# Shaping a minibinder for a bacterial CYTH domain

The binder covers a stretch of strands and adjoining loops on a bacterial CYTH domain-containing protein, a surface that mixes hydrophobic, polar and charged side chains. The binder, a 63-residue miniprotein, meets it mainly with its own strands.

Target sequence: MPQEIERKFILSKIPKDLPALKIKQGYLQLDKNCTIRVRSTISSTNTKDTLTIKGPTSTSGMSRYEYETKLSKPESINLFKICHKPIIEKTRYIYIHENMKWELDKFHGDNQGLLIGEIELKTESIEFDIPSFVLREVTGEKRYYNSMLQQHPYKKWANKT

Starting binder: MELPEYLFTNNDPDFSEEDFLKVVEKFRNEELFKNYRFSEYTFPKSSGKGDYDEYILIIRRKQ

The predicted pose of the binder on its target:
């Protein structure tokens, strides 16, 4: 069964003038072996509401089982009401570089100051160019998982290291 | 401030290439976009639902 394969990076900046999505997401279940997430994604042209179930992270930190399905707007509204609080909010910029799509996330609220780049991969071994604004890879580092950032926001730990 | 560019994205397994072409045609026929450049991208996706495609349309003002 194919799984979501991705690598995650800390960024020094996000390039200007990129197309953007507004993301609001809440968690119905926060267990790292099975998370259940409600997400609203808003672009300039359309809105997408989804329910996503993710399994545990592989030993490499790159791969997770992912099941995702669309929500109607009423379903989304109702499910957000019962999500754990706070809701994570971020702006996702789309950066296409050498035929690879990068998702560059600027977090807001309790996670403000955090810039994360993600790239979804066909295989764990694929090689790709790393943009100059990428500082370091954090793939598999649990404190950068969105479900962990919901429980233990960046502002609470970033200044203590 | 307005978003600088227009973006459409969809990665629903039931969203086909035919559906995407209809979206592109819809925006190309809008008077607002007559002086805009259209860039279309397709990226393979894999999930618990199997393999499918993500479609991205970026619409930028020509200059």
């Amino acid at each position: 069964m194919p799984q979501e394969i991705e690598r995650k990076f800390i960024l020094s900046k996000i390039p200007k003038d990129l197309p953007a999505l507004k993301i609001k997401q809440g968690y119905l279940q926060l267990d790292k072996n099975c998370t259940i997430r409600v997400r609203s994604t808003i672009s300039s042209t359309n809105t997408k509401d989804t329910l996503t179930i993710k399994g545990p992270t592989s030993t490499s930190g790159m791969s997770r089982y992912e099941y995702e399905t669309k929500l109607s707007k009423p379903e989304s509204i109702n499910l957000f009401k019962i999500c754990h609080k706070p809701i994570i909010e971020k702006t996702r910029y789309i950066y296409i570089h050498e035929n690879m799509k990068w998702e560059l996330d600027k977090f807001h609220g309790d996670n403000q100051g955090l810039l994360i780049g993600e790239i979804e991969l066909k295989t764990e071994s694929i090689e790709f160019d790393i943009p100059s604004f990428v500082l370091r890879e954090v793939t598999g580092e649990k404190r950068y998982y969105n479900s962990m950032l919901q429980q233990h926001p960046y502002k609470k730990w970033a200044n203590k290291t | 401030m307005e978003l600088p560019e227009y973006l459409f994205t969809n990665n629903d397994p039931d969203f086909s290439e035919e559906d995407f072409l209809k979206v592109v045609e819809k925006f190309r026929n809008e008077e607002l976009f007559k002086n805009y450049r259209f860039s279309e991208y397709t990226f393979p996706k894999s999930s618990g639902k199997g393999d499918y495609d993500e479609y991205i349309l970026i619409i930028r003002r020509k200059q």

All structures and binding effects here are computed and would need confirming at the bench. Each design alters the reference, the best binder so far, which at first is the starting one.

## 1. E5I and Y6F

Do E5I and Y6F gain or lose affinity against the reference? They gain it, by prediction. On the binder's first strand, E5 only grazes target S44, whereas I5 packs against target D17, L18 and P19. F6 loosens the contact with target T45. Elsewhere, binder P44 meets target K122, and binder R60 hydrogen-bonds to the target's D17 backbone. The new hydrophobic packing may explain the gain. This design becomes the reference.

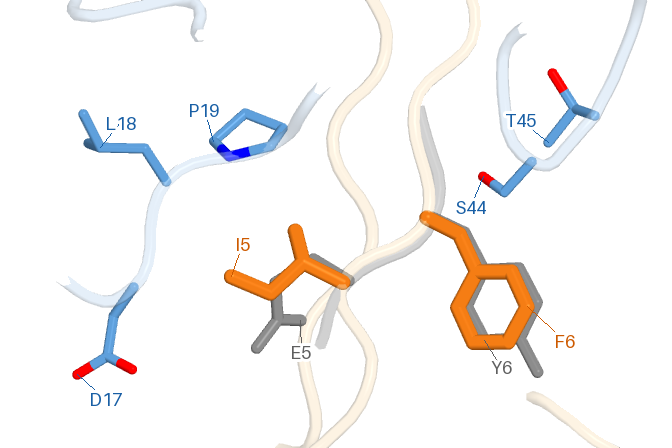
E5I and Y6F beside target D17, L18, P19, S44 and T45, with old side chains gray, new ones orange and target residues blue. These views use one predicted model apiece and draw its polar contacts as dashes; only those that persist from model to model count as bonds in the text.

## 2. F43M and S46K

What do F43M and S46K do to affinity? They are predicted to lower it. On the second strand, F43 lies against target I96, M100 and K101. Methionine keeps I96 and reaches target N99 but leaves the other two, while binder F8 loses target N46. K46 adds packing on target K122, apparently too little to compensate. The reference stays.

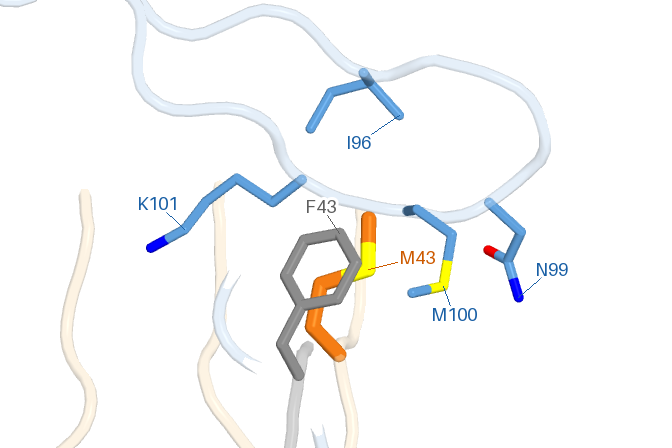
F43M near target I96, N99, M100 and K101.

## 3. L7F and S47K

Are L7F and S47K an upgrade for binding? No, they are a large predicted downgrade. L7 packs on target P19 and L21, with backbone hydrogen bonds to target S43, S44 and T45. Binder loop residue S47 only brushes the target. A bulky ring might crowd the first strand, but the variant cannot be placed reliably enough to tell. Both changes are dropped.

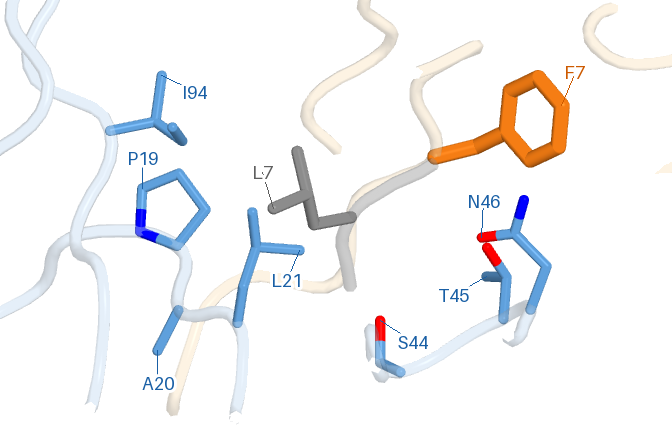
L7F among target P19, L21 and S44 to N46.

## 4. L7V, N11D and R60K

Does the design with L7V, N11D and R60K gain or lose affinity? It gains computed affinity. Valine, well suited to strands, gives up target L21 but keeps P19 and the backbone bonds. In a binder loop, D11 turns a hydrogen bond with target K48 into a salt bridge, despite like-charged target E68 nearby. K60 loses the bond to target D17. The salt bridge plausibly helps, though its share is unknown. This is the new reference.

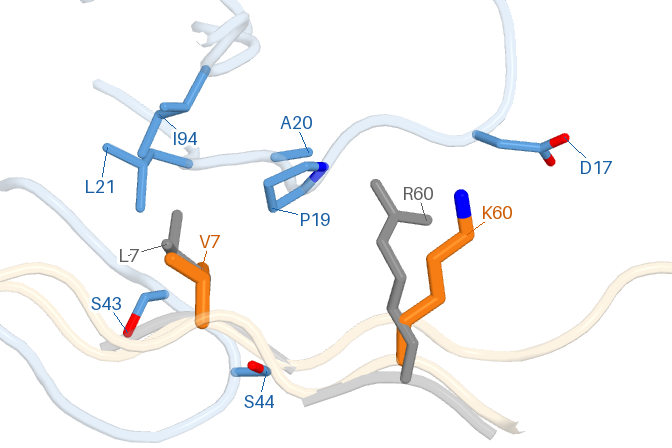
L7V and R60K near target D17, P19 and L21.

## 5. F6Y, F8L and T9V

What happens to affinity with F6Y, F8L and T9V? It falls sharply in the model. Y6 only skims target S44, where F6 packs. F8's packing and T9's backbone bond, both with target N46, disappear. Binder V7 also loses its bond to target S43, and binder K49 leaves target Y67. The first strand seems to sit less securely, and the reference stands.

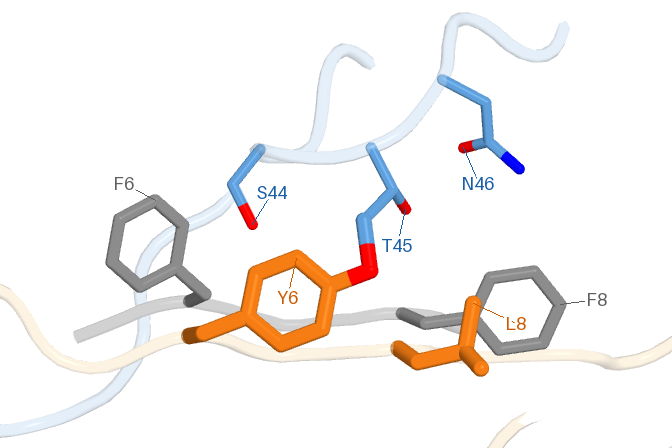
F6Y and F8L beside target S44, T45 and N46.

## 6. T9V, F43A and E54K

Do T9V, F43A and E54K upgrade the binder? No, predicted binding is far worse. The model settles on no dependable arrangement, so only the old contacts offer clues. T9 bonds to target N46, alanine removes the ring covering target I96, M100 and K101, and E54K replaces K101's salt-bridge partner with a like charge. None is kept.

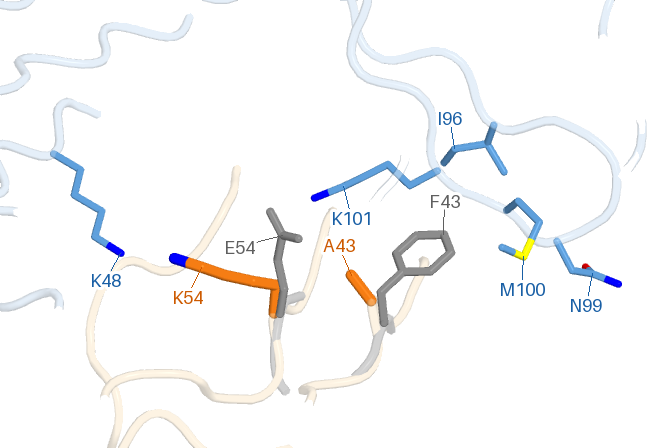
F43A and E54K, laid onto the reference pose, near target I96, M100 and K101.

## 7. F8L and T9V

Is affinity gained or lost with just F8L and T9V? Much is lost, by prediction. L8 packs on target T45 and V9 on target L21, but both leave target N46. Binder V7 loses backbone bonds to target S43 and T45, and binder K49 again leaves target Y67. The pair is therefore costly even without F6Y, perhaps because it shifts the strand. The reference holds.

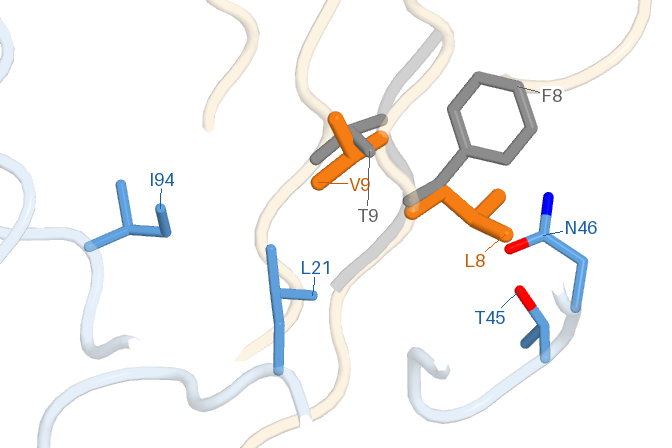
F8L and T9V near target L21, T45 and N46.

## 8. D12Y and S47H

How do D12Y and S47H affect affinity? They lower the computed affinity. Y12 spreads over target K48, T50 and K70 but forfeits the salt bridge to K70. H47 packs on target E4 and E66 and hydrogen-bonds to target E120, while binder K45 comes near like-charged target K101. The poorer charge pairing may outweigh the added contact. Neither change stays.

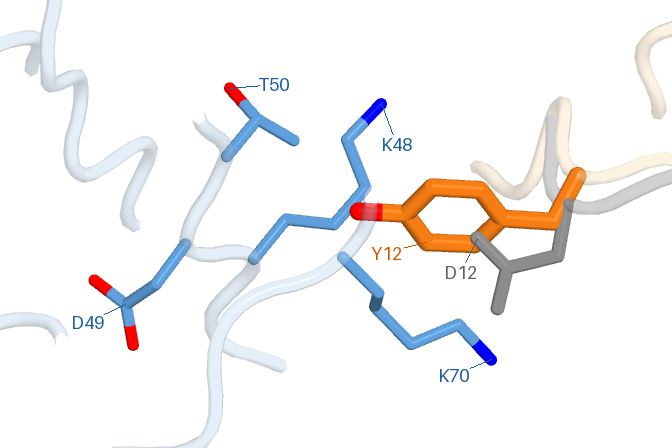
D12Y beside target K48, T50 and K70.

## 9. F8H and Y41I

Are F8H and Y41I a step up? No, they are a long step down in predicted binding. F8 packs on target N46, and Y41 on target I96. Histidine is more polar and isoleucine shorter, so either could weaken that packing, but the variant's placement is too uncertain to say. The reference remains.

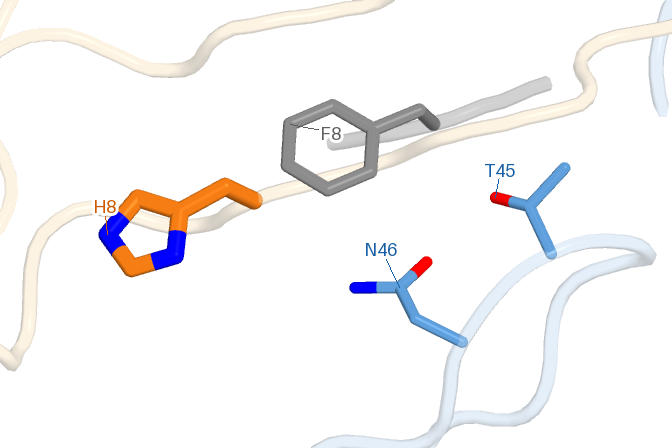
F8H, laid onto the reference pose, beside target T45 and N46.

## 10. I5V and D12H

Do I5V and D12H win or lose affinity? They are predicted to lose it. The shorter V5 keeps target P19 but no longer reaches D17 or L18. H12 still packs on target K70, without the salt bridge. Both losses could matter, despite new packing of binder E54 on target K101. The design is set aside.

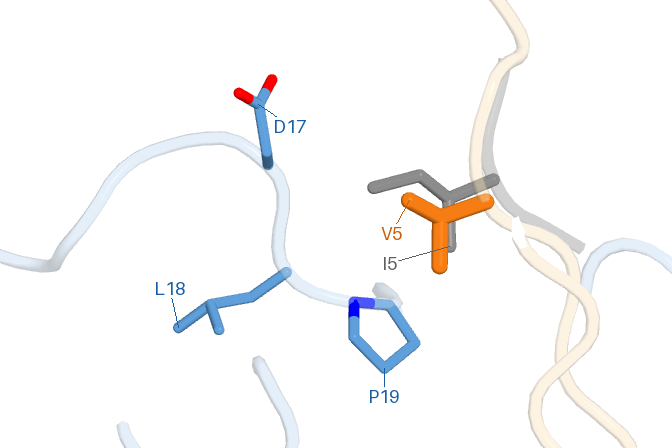
I5V beside target D17, L18 and P19.

## 11. K49F and I56A

What do K49F and I56A do to binding? They greatly weaken it in the model. Binder loop residue K49 packs on target Y67 and hydrogen-bonds to T69; F49 instead lies across target T50, E68, T69 and K70. On the third strand, A56 loses target K101. Binder G48's backbone pairing moves from target E66 to E68, D11 loses its salt bridge, and F43 leaves target M100. The ring's wider contact seems not to repay this disruption, so the reference stays.

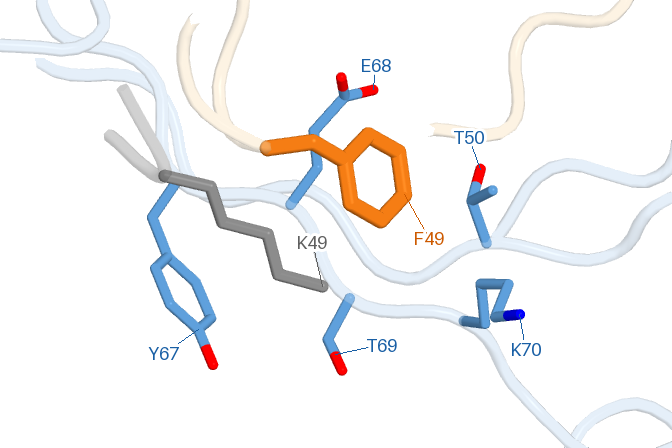
K49F near target T50 and Y67 to K70.

## 12. F6Y and I59M

Are F6Y and I59M an upgrade? Yes, a predicted one. Y6 packs on target T45 as well as S44. On the third strand, M59 just brushes T45, where I59 has no lasting target contact, and binder E54 adds packing on target K101. These modest additions do not show which change helps. The design becomes the reference.

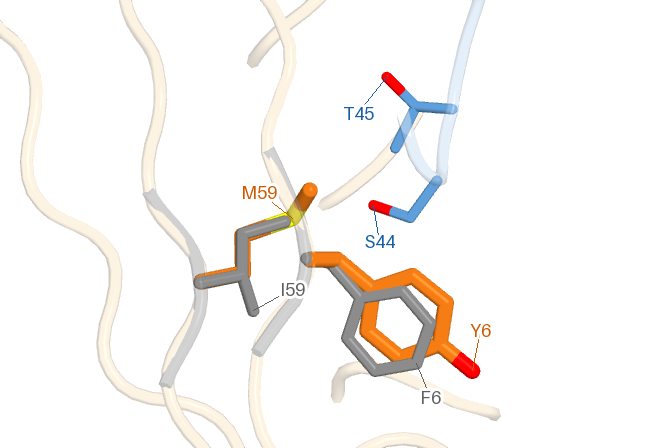
F6Y and I59M near target S44 and T45.

## 13. F8E and D51G

With F8E and D51G, is affinity gained or lost? The prediction is a heavy loss. Glutamate puts a charge where the ring packs on target N46. D51 makes no steady contact with the target, though glycine could loosen the binder's third strand. No trustworthy complex emerges to test either idea, and both changes are dropped.

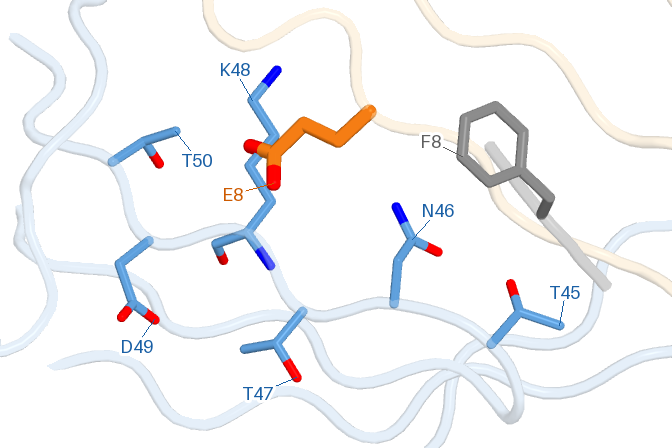
F8E, laid onto the reference pose, near target T45, N46 and K48.

## 14. F8Y and S47A

Where do F8Y and S47A take affinity? They take it down, by prediction. Y8 keeps target N46 and adds T45, while A47 gives up only a faint touch on target P2. The contacts do not explain the decline. The reference is unchanged.

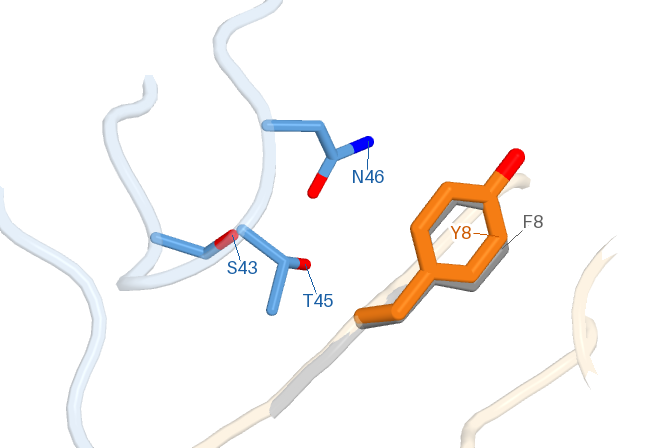
F8Y beside target S43, T45 and N46.

## 15. P44R and I58V

Do P44R and I58V improve on the reference? No, computed binding is much worse. R44 would put a positive charge near target K122, which the proline grazes, and V58 shortens a side chain that packs on target P19. Both explanations are tentative, since the model cannot position this variant with confidence. Neither change is kept.

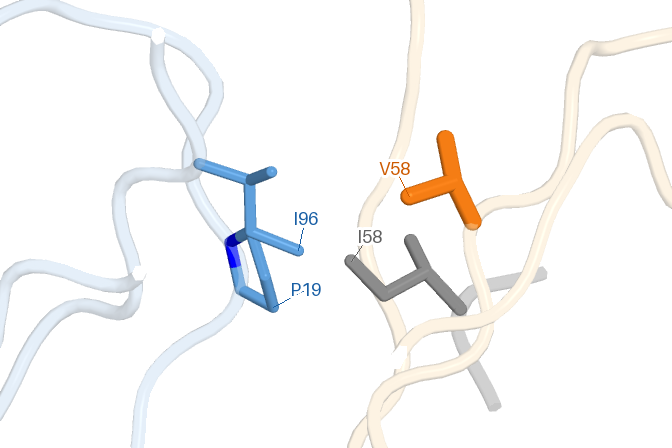
I58V, laid onto the reference pose, near target P19 and I96.

## 16. S47E and I56T

Do S47E and I56T gain or lose affinity? They lose a great deal of predicted affinity. E47 adds a charge to a loop that scarcely meets the target, and T56 puts a smaller, polar group where isoleucine packs on target K101. Lost packing would fit design 11 too, but the binding arrangement here is unresolved. The reference stands.

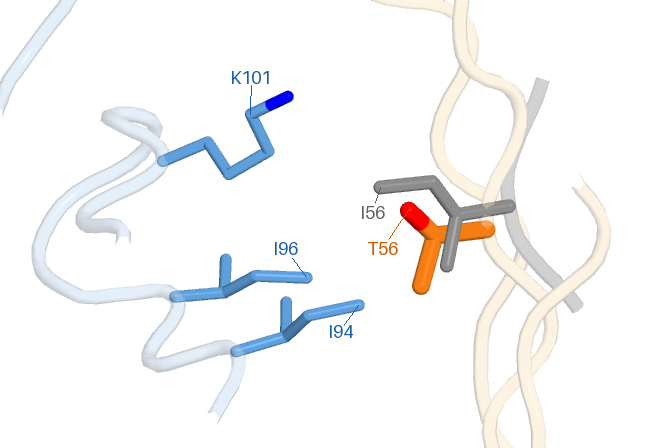
I56T, laid onto the reference pose, near target I94, I96 and K101.

## What this target wants

Design 12 is the best overall, with a confidently modelled interface and far better predicted binding than the start. It carries E5I, L7V, N11D, I59M and R60K, with position 6 back to tyrosine.

Final binder: MELPIYVFTNDDPDFSEEDFLKVVEKFRNEELFKNYRFSEYTFPKSSGKGDYDEYILIMKRKQ

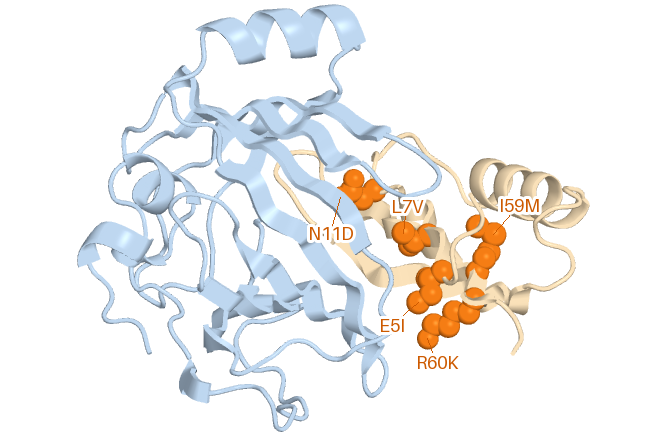
The final complex, with the target pale blue, the binder pale orange and side chains that differ from the start as orange spheres.

The predictions favor a first strand held by backbone bonds from binder V7 and T9 to target S43 through N46, with aromatic Y6 and F8 alongside. They favor branched hydrophobic side chains at binder positions 5, 7 and 58 around target P19, and F27 from the binder's helix against target T45. Binder aromatics Y41 and F43 cover target I96, while F43 also reaches M100 and joins I56 on K101.

Opposite charges complete the favored interface: binder D11, D12 and E54 pair with target K48, K70 and K101, and binder K45 with target E120.

The predictions argue against replacing F8 or F43, shrinking I5, I56 or I58, and trading salt bridges for bulk. Every design combines changes, so these preferences for single positions remain inferences.